# Minibinder design against an Actinomycetes polynucleotide kinase

The target was polynucleotide kinase from Actinomycetes, possibly a single domain of it.

Target sequence: MFDVDGTLALMGDRSPYDMREVSIDTPHHPVVMAAQALAAHPEVDALLVVSGRDETARRATEAWLAFHGIPFDRLLLRRTGDRRADNIVKAEIYDSFIAPHYDVIGVVDDRRSVVKMWRSRGLVCFQVAEGDF

Starting binder: HPNETPEERARRERRLRRAKKSINILAEALTEAVAEATGEDEKEAREFLREEGKKVYKEVAEDPNYTNNQIGDRLFRAVLEKFGERIAANQ

Structure prediction before any mutation:
């Protein structure tokens, strides 16, 4: 599983909640390379992207992922209007839509609260940068 | 693909499924971008990118070393070749 904001993408001066400028985000090249390499690995059947962005950003986020050569199988987003913390939303997405269908071998994320949540579920998590709490 | 193991087939099919998904996503995004940049409706751009998408899919299928980054570059160059003058004229 790969997070987007602060992990695959660098947001520059925009708010993580401002979807108007998503298309100009700079790719976080080492993380993008890791996603591409893992997707090609013989033991990896699926590359999932899980983001705190909401459903209004789906088309722009999918286009950004495809443009930067990120070979994802699914993009899972928070529902529009869900204002809960990222760790709560991503936990619900995992428990409801991922855990029943996938054996997750690793997660890449940057936010400390979300990394702690991933590890509390027994998942190996690579924290790519220091995130806010 | 003679002499392909089941594991090799699974990897090839997965690669092609992902390539088709990327092509379709990019074709839709580029159709909208061309229409906005030219001020024209989407019809011509959509038809062009549907046909270019088929060509790119065949290129990916025929070359195991075709990268995900090359899919985007290939489609973007095709758009610039076909619509670049019309985009510039509308600036």

All structures and outcomes here came from computational prediction, not measurement, and may not reflect real binding.

## 1. R14S and R17I

In the binder's first helix, R14 lay against the target's D45 and formed a salt bridge with it, while R17 paired with the target's D73. The mutant carrying R14S and R17I was predicted to fall far below the incumbent, the best design so far, which here was the starting binder.

It could not be placed on the target with confidence. Removing long, positive side chains beside acidic loops probably hurt, though neither swap could be blamed individually.

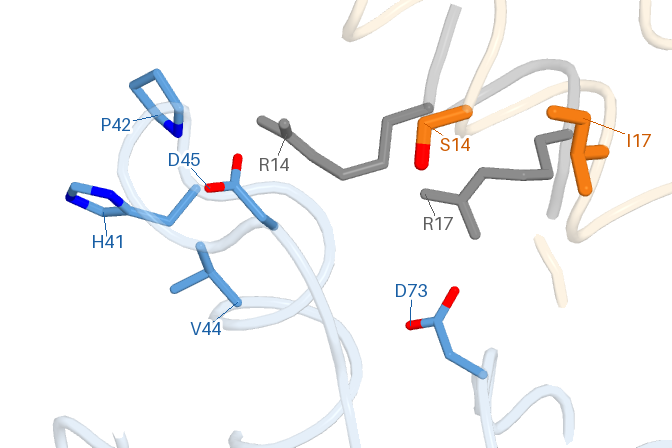
R14S and R17I near the target's P42, D45 and D73, with old side chains in gray, new ones in orange and target residues in blue. Only one of the repeated predictions is pictured each time, with dashes for its possible hydrogen bonds; a bond that most other predictions lack is treated as absent in the text.

## 2. K21V

Binder K21, also in helix 1, rested on the target's F72 and hydrogen-bonded to the backbone of D73. When K21V was introduced into the incumbent, predicted binding declined.

No reliable pose emerged. Valine may have been too short to cover F72, and its side chain cannot form a hydrogen bond.

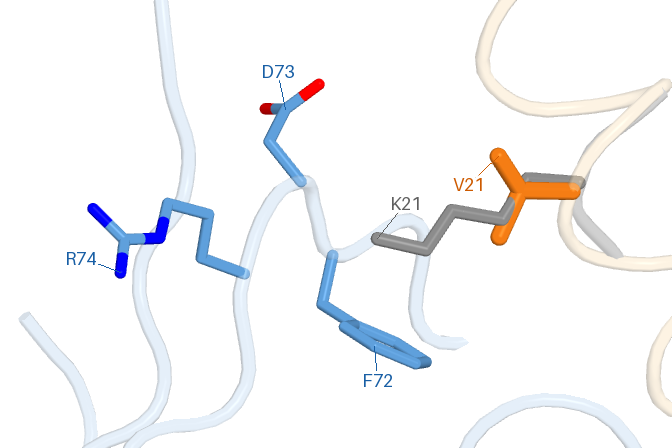
K21V, laid onto the incumbent's pose, beside the target's F72, D73 and R74.

## 3. I25M and E28Q

Further along helix 1, binder I25 nestled against the target's E62, A63, A66 and F72, and binder E28 formed a salt bridge with the target's R59. With I25M and E28Q, the modelled grip on the target loosened sharply.

The mutant's position was uncertain. Flexible methionine may have fitted the patch less well than branched isoleucine, but this mutant alone could not separate that from the lost charge.

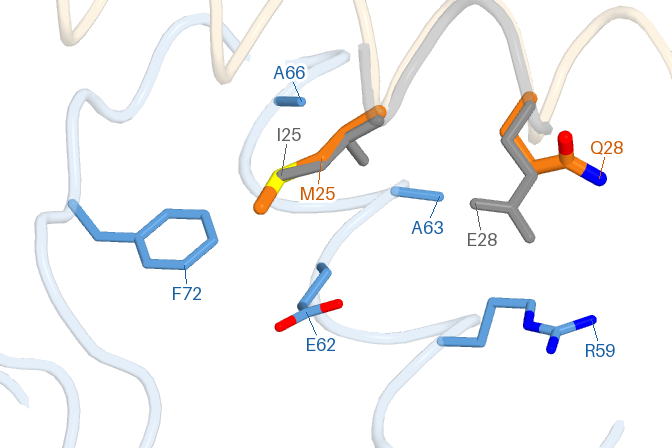
I25M and E28Q with the target's R59, E62, A63, A66 and F72.

## 4. A61E

Binder A61, in helix 2, had no lasting contact with the target. With A61E in place, predicted binding was about the same as for the incumbent.

The glutamate did not engage the target either, which probably explained the indifference. The swap was not kept.

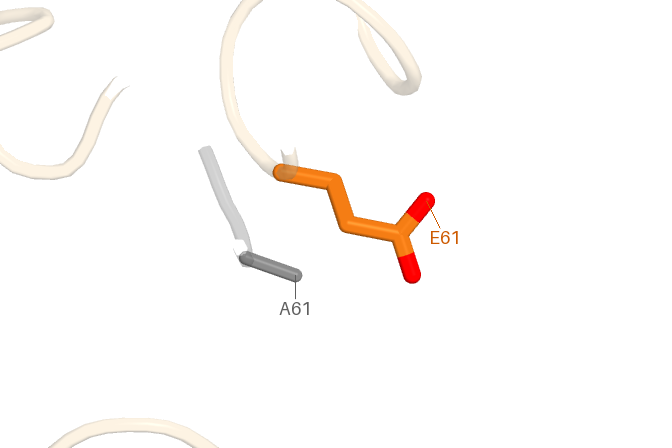
A61E, with no target residue close enough to be drawn.

## 5. R11F and R17E

In helix 1, binder R11 leaned on the target's P42, and binder R17 was paired with the target's D73. Next to the incumbent, the R11F and R17E mutant was predicted to bind worse.

It had no dependable pose. Aromatic rings often stack well on proline, but a glutamate facing D73 would turn attraction into repulsion. That made R17E a plausible, though unproven, cause.

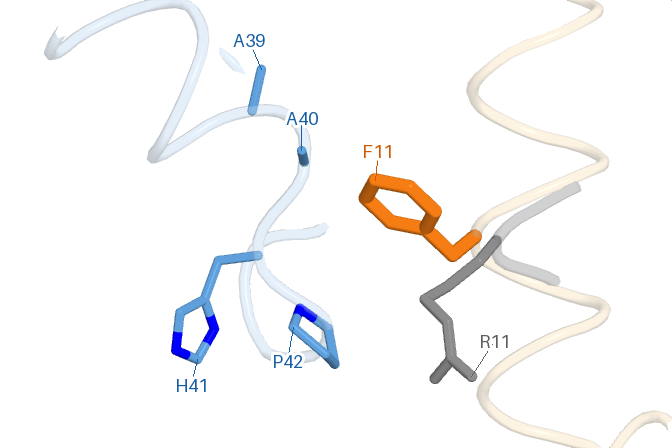
R11F, laid onto the incumbent's pose, near the target's A39, A40, H41 and P42.

## 6. K21Y

This swap replaced the binder lysine that touched the target's F72 and bonded to the D73 backbone. Under K21Y, computed binding was preserved.

The tyrosine still lay on F72 and traded the backbone bond for a hydrogen bond to the target's E62. Together with K21V, this suggested that the position needed reach and perhaps a polar tip, more than a positive charge. The incumbent retained K21.

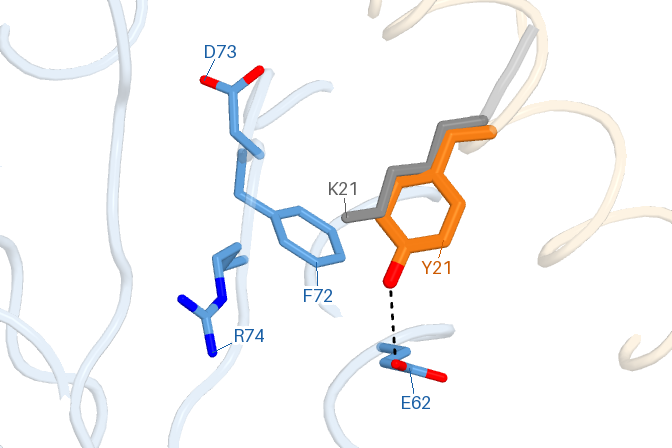
K21Y among the target's E62, F72, D73 and R74.

## 7. R14Q and R18I

Binder R14 paired with the target's D45. One turn along helix 1, R18 hydrogen-bonded to the backbone of the target's A39 and D45, lay against P71 and D73, and formed a salt bridge with D73. The combination of R14Q and R18I was predicted to underperform the incumbent by a wide margin.

No convincing pose was found. Both replacements were shorter than arginine, and the isoleucine side chain offered no hydrogen bonds, so the target's loops probably lost their partners. Each swap's share was unknown.

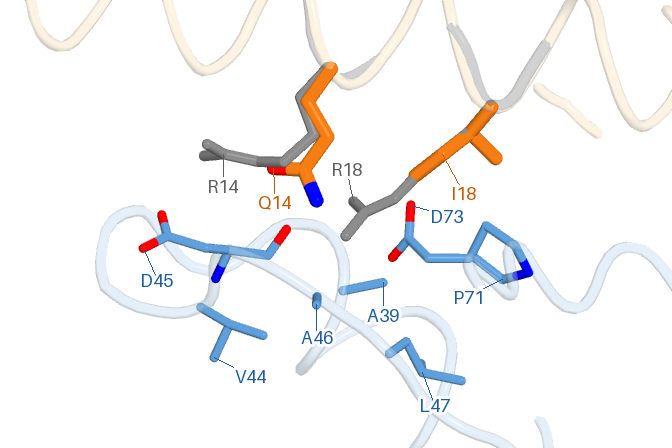
R14Q and R18I, laid onto the incumbent's pose, near the target's A39, D45, P71 and D73.

## 8. I25K

Binder I25 covered the patch formed by the target's E62, A63, A66 and F72. When I25K was introduced, predicted binding declined steeply.

The mutant could not be confidently positioned. Although E62 was nearby, the patch was mostly nonpolar, and burying a charge there was probably costly. Like methionine, lysine also lacked isoleucine's compact, branched shape.

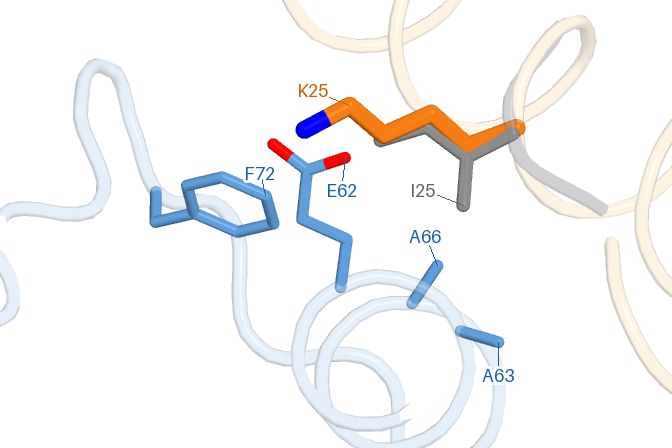
I25K, laid onto the incumbent's pose, against the target's E62, A63, A66 and F72.

## 9. E28Q

This time binder E28, a salt-bridge partner of the target's R59, was changed on its own. The predicted grip of the E28Q mutant neither tightened nor loosened.

The glutamine only grazed R59. The bridge seemed dispensable, perhaps because binder E32 also paired with that arginine. This pointed to I25M as the likelier source of the loss in mutant 3. E28Q was not kept.

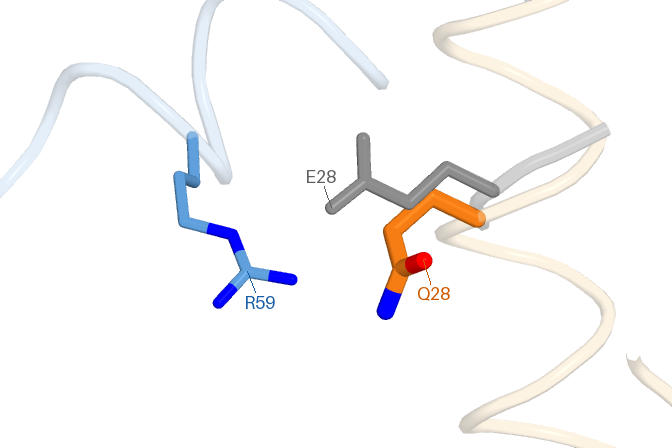
E28Q beside the target's R59.

## 10. R18Y

Binder R18 bonded to the backbone of the target's A39 and D45, touched P71, and formed a salt bridge with D73. With R18Y in place, predicted binding was stronger than for the incumbent, and this mutant took over.

The tyrosine settled against the target's A39, P71, F72 and D73 and hydrogen-bonded to D73. Its ring probably suited this partly nonpolar surface while its hydroxyl satisfied the aspartate, a combination isoleucine could not offer.

Other contacts shifted too. Binder R14 gave up its salt bridge with the target's D45 and bonded to the A39 backbone, and binder K21 gained a bond to the target's F72 backbone. Binder R11 and N68 lost touch with the target's P42 and P71, respectively.

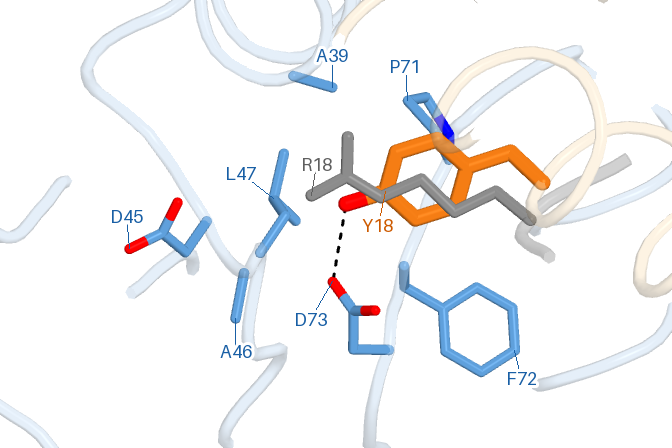
R18Y surrounded by the target's A39, D45, P71, F72 and D73.

## 11. A10K and N68L

Binder A10, in helix 1, made no persistent contact, while binder N68, in helix 3, rested on the target's G69. Next to the incumbent, the A10K and N68L mutant was predicted to bind better, and both swaps were carried forward.

K10 formed a salt bridge with the target's D45, and L68 lay across the target's G69 and P71. Lysine complemented the acidic loop and leucine suited a nonpolar glycine and proline surface, so either or both could have helped.

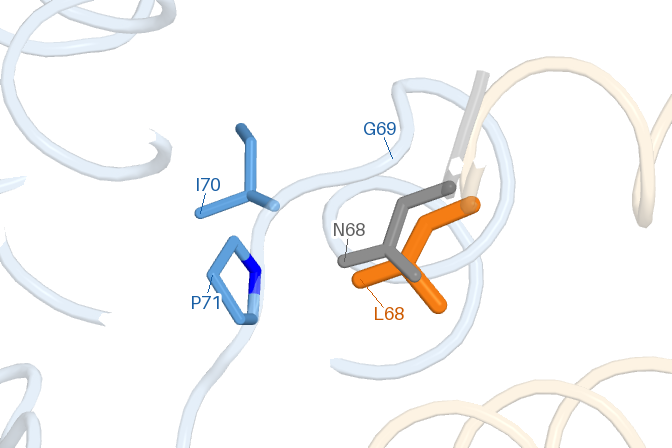
N68L beside the target's G69, I70 and P71.

## 12. S22V and I71A

Binder S22, in helix 1, only brushed the target's A66, and binder I71, in helix 3, had no regular contact with the target. Under S22V and I71A, predicted binding was severely impaired, and both were discarded.

V22 did pack against the target's A66, and binder E7 reached the target's P42, while A71 stayed out of contact. Binder K21 lost its bond to the target's F72 backbone, and binder E28 lost its bridge to the target's R59. These changes hardly explained so large a drop. Trimming I71 may have weakened the binder's own core, but neither swap was tested alone.

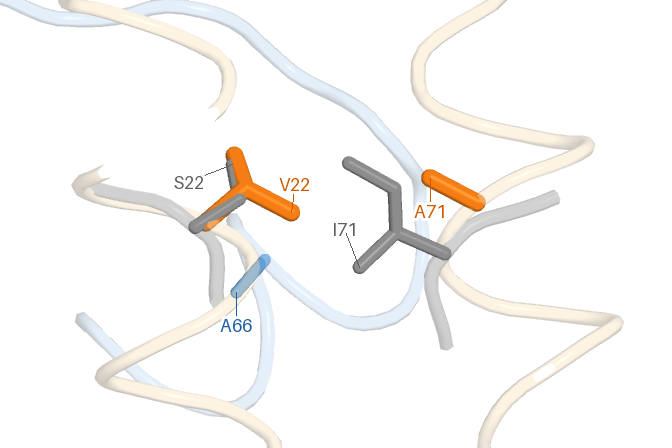
S22V and I71A, with the target's A66.

## 13. N69Y and G72R

In helix 3, binder N69 hydrogen-bonded to the target's Q36, and binder G72 made only glancing contact with the target's F67. The mutant with N69Y and G72R was predicted to outperform the incumbent and replaced it.

Y69 kept the Q36 bond, added one to the target's H68 backbone, and lay against H68 and G69. R72 rested on the target's F67 and bonded to its backbone. Binder F76 also came onto F67, though binder K21 lost its bond to the target's F72 backbone. The larger side chains probably helped by covering the end of this target helix and satisfying its exposed backbone groups. The credit could not be divided between them.

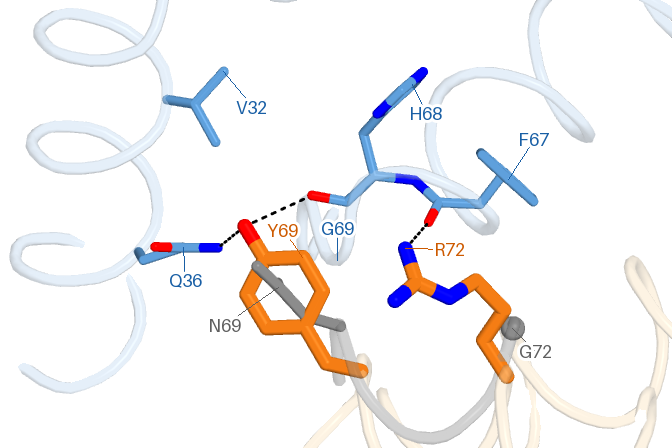
N69Y and G72R with the target's V32, Q36, F67, H68 and G69.

## 14. S22T

Binder S22 sat just within reach of the target's A66. When S22T was introduced, predicted binding held steady, and the swap was not kept.

The threonine also only skimmed A66, while binder Y69 gained packing against the target's Q36. Tolerance of a residue shaped like valine hinted that I71A had mattered in mutant 12, although threonine is more polar and the incumbent had since changed.

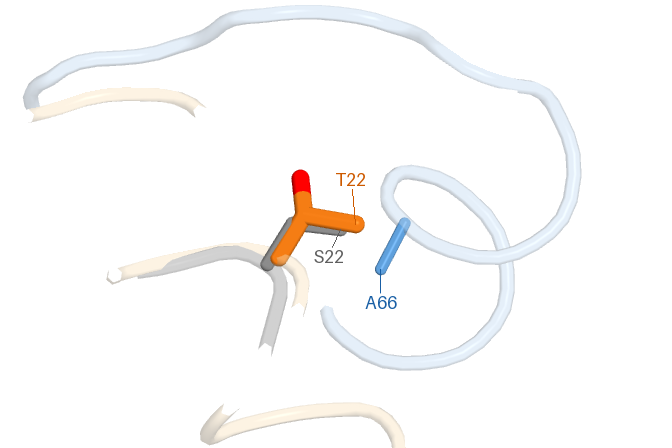
S22T next to the target's A66.

## 15. S22T and E52I

Here the swap at binder S22, on the fringe of the target's A66, was paired with one at binder E52, a helix 2 residue with no sustained target contact. With S22T and E52I, the modelled grip was essentially unchanged.

T22 again brushed A66, and binder Y69 again leaned on the target's Q36. I52 found no partner on the target, so its nonpolar surface apparently added nothing. Neither swap was retained.

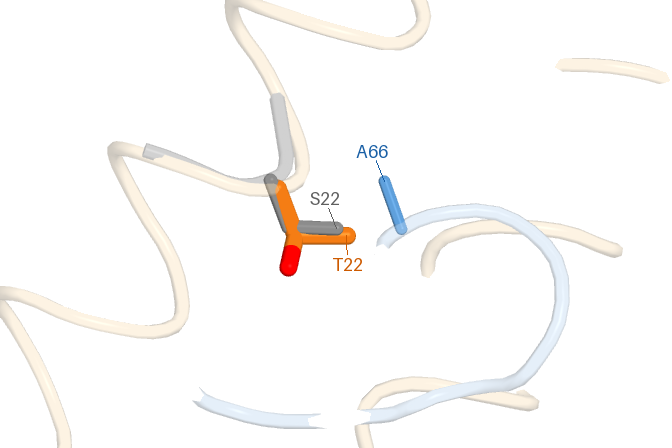
S22T, from the mutant also carrying E52I, near the target's A66.

## 16. A45P

Binder A45, in helix 2, had no consistent contact with the target. With A45P in place, binding was expected to be about the same as for the incumbent.

The proline likewise stayed off the interface. Proline often disrupts helices, but any distortion here apparently mattered little to the binding face. The swap was not adopted.

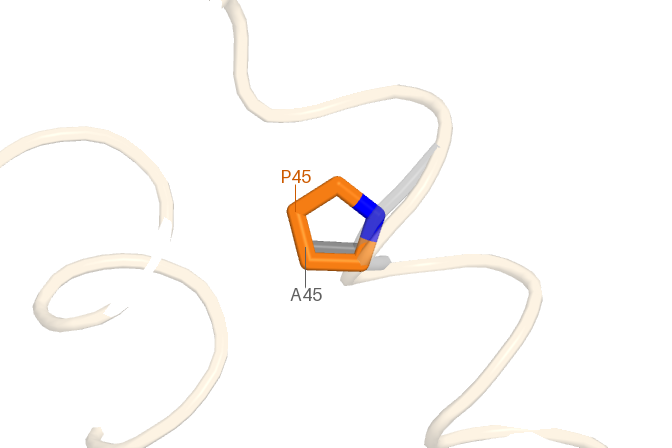
A45P, with no target residue near enough to be shown.

## 17. S22T and A61E

Binder S22 lightly touched the target's A66, and binder A61 lay outside the interface in helix 2. The S22T and A61E mutant and the incumbent were predicted to bind about equally well.

T22 remained marginal and E61 made no stable contact, consistent with each swap's neutral result on its own. The incumbent stayed.

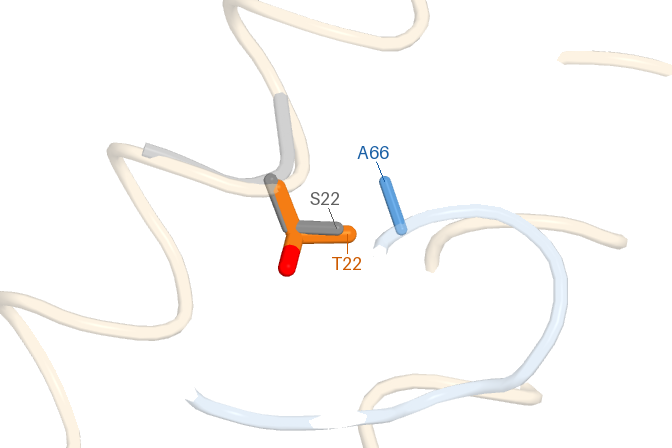
S22T, from the mutant also carrying A61E, beside the target's A66.

## Final design and what the target favored

The best design was mutant 13, which carried A10K, R18Y, N68L, N69Y and G72R. It was predicted to bind far better than the starting binder, with a confidently modelled interface.

Final binder: HPNETPEERKRRERRLRYAKKSINILAEALTEAVAEATGEDEKEAREFLREEGKKVYKEVAEDPNYTLYQIRDRLFRAVLEKFGERIAANQ

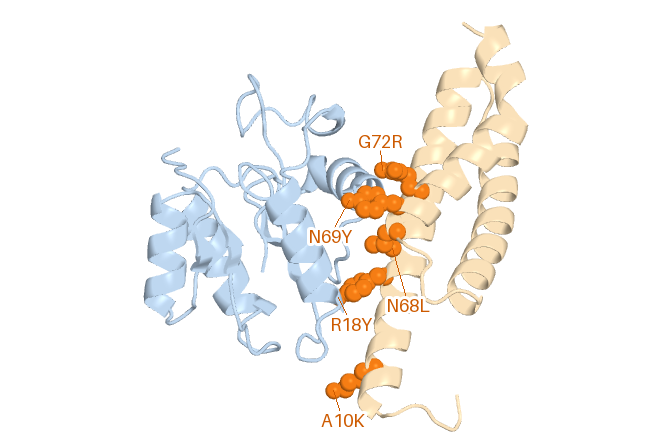
The final complex, with the target in pale blue, the binder in pale orange and side chains that differ from the start as orange spheres.

The predictions favored a nonpolar center on binder helix 1. I25 covered the target's A63, A66 and F72, with binder L26 alongside on A66 and F67. Binder position 18 did best with tyrosine, which combined packing with a hydrogen bond to the target's D73, and was the only swap to improve predicted binding by itself. Position 21 accepted lysine or tyrosine, both able to reach the target's F72 and form a hydrogen bond.

Around that center, the predictions favored long hydrogen-bond donors. In the final model, binder R14 bonded to the backbone of the target's A39, H41 and V44, and binder R17 paired with the target's D73 and bonded to the D45 backbone. The salt bridge from binder K10 was not among the final contacts, so its value was uncertain. Binder E28 and E32 faced the target's R59, though the charge on E28 appeared optional.

On binder helix 3, the predictions favored large side chains over the target's F67 to P71 stretch: nonpolar L68 and F76 for packing, and Y69 and R72 for both packing and backbone hydrogen bonds.

The predictions argued against lysine and probably methionine at binder position 25, and against valine at 21. Replacing R14 or R17 and trimming I71 also looked risky, although those swaps were only tested in pairs. The swaps tried on helix 2, away from the target, brought no predicted gain.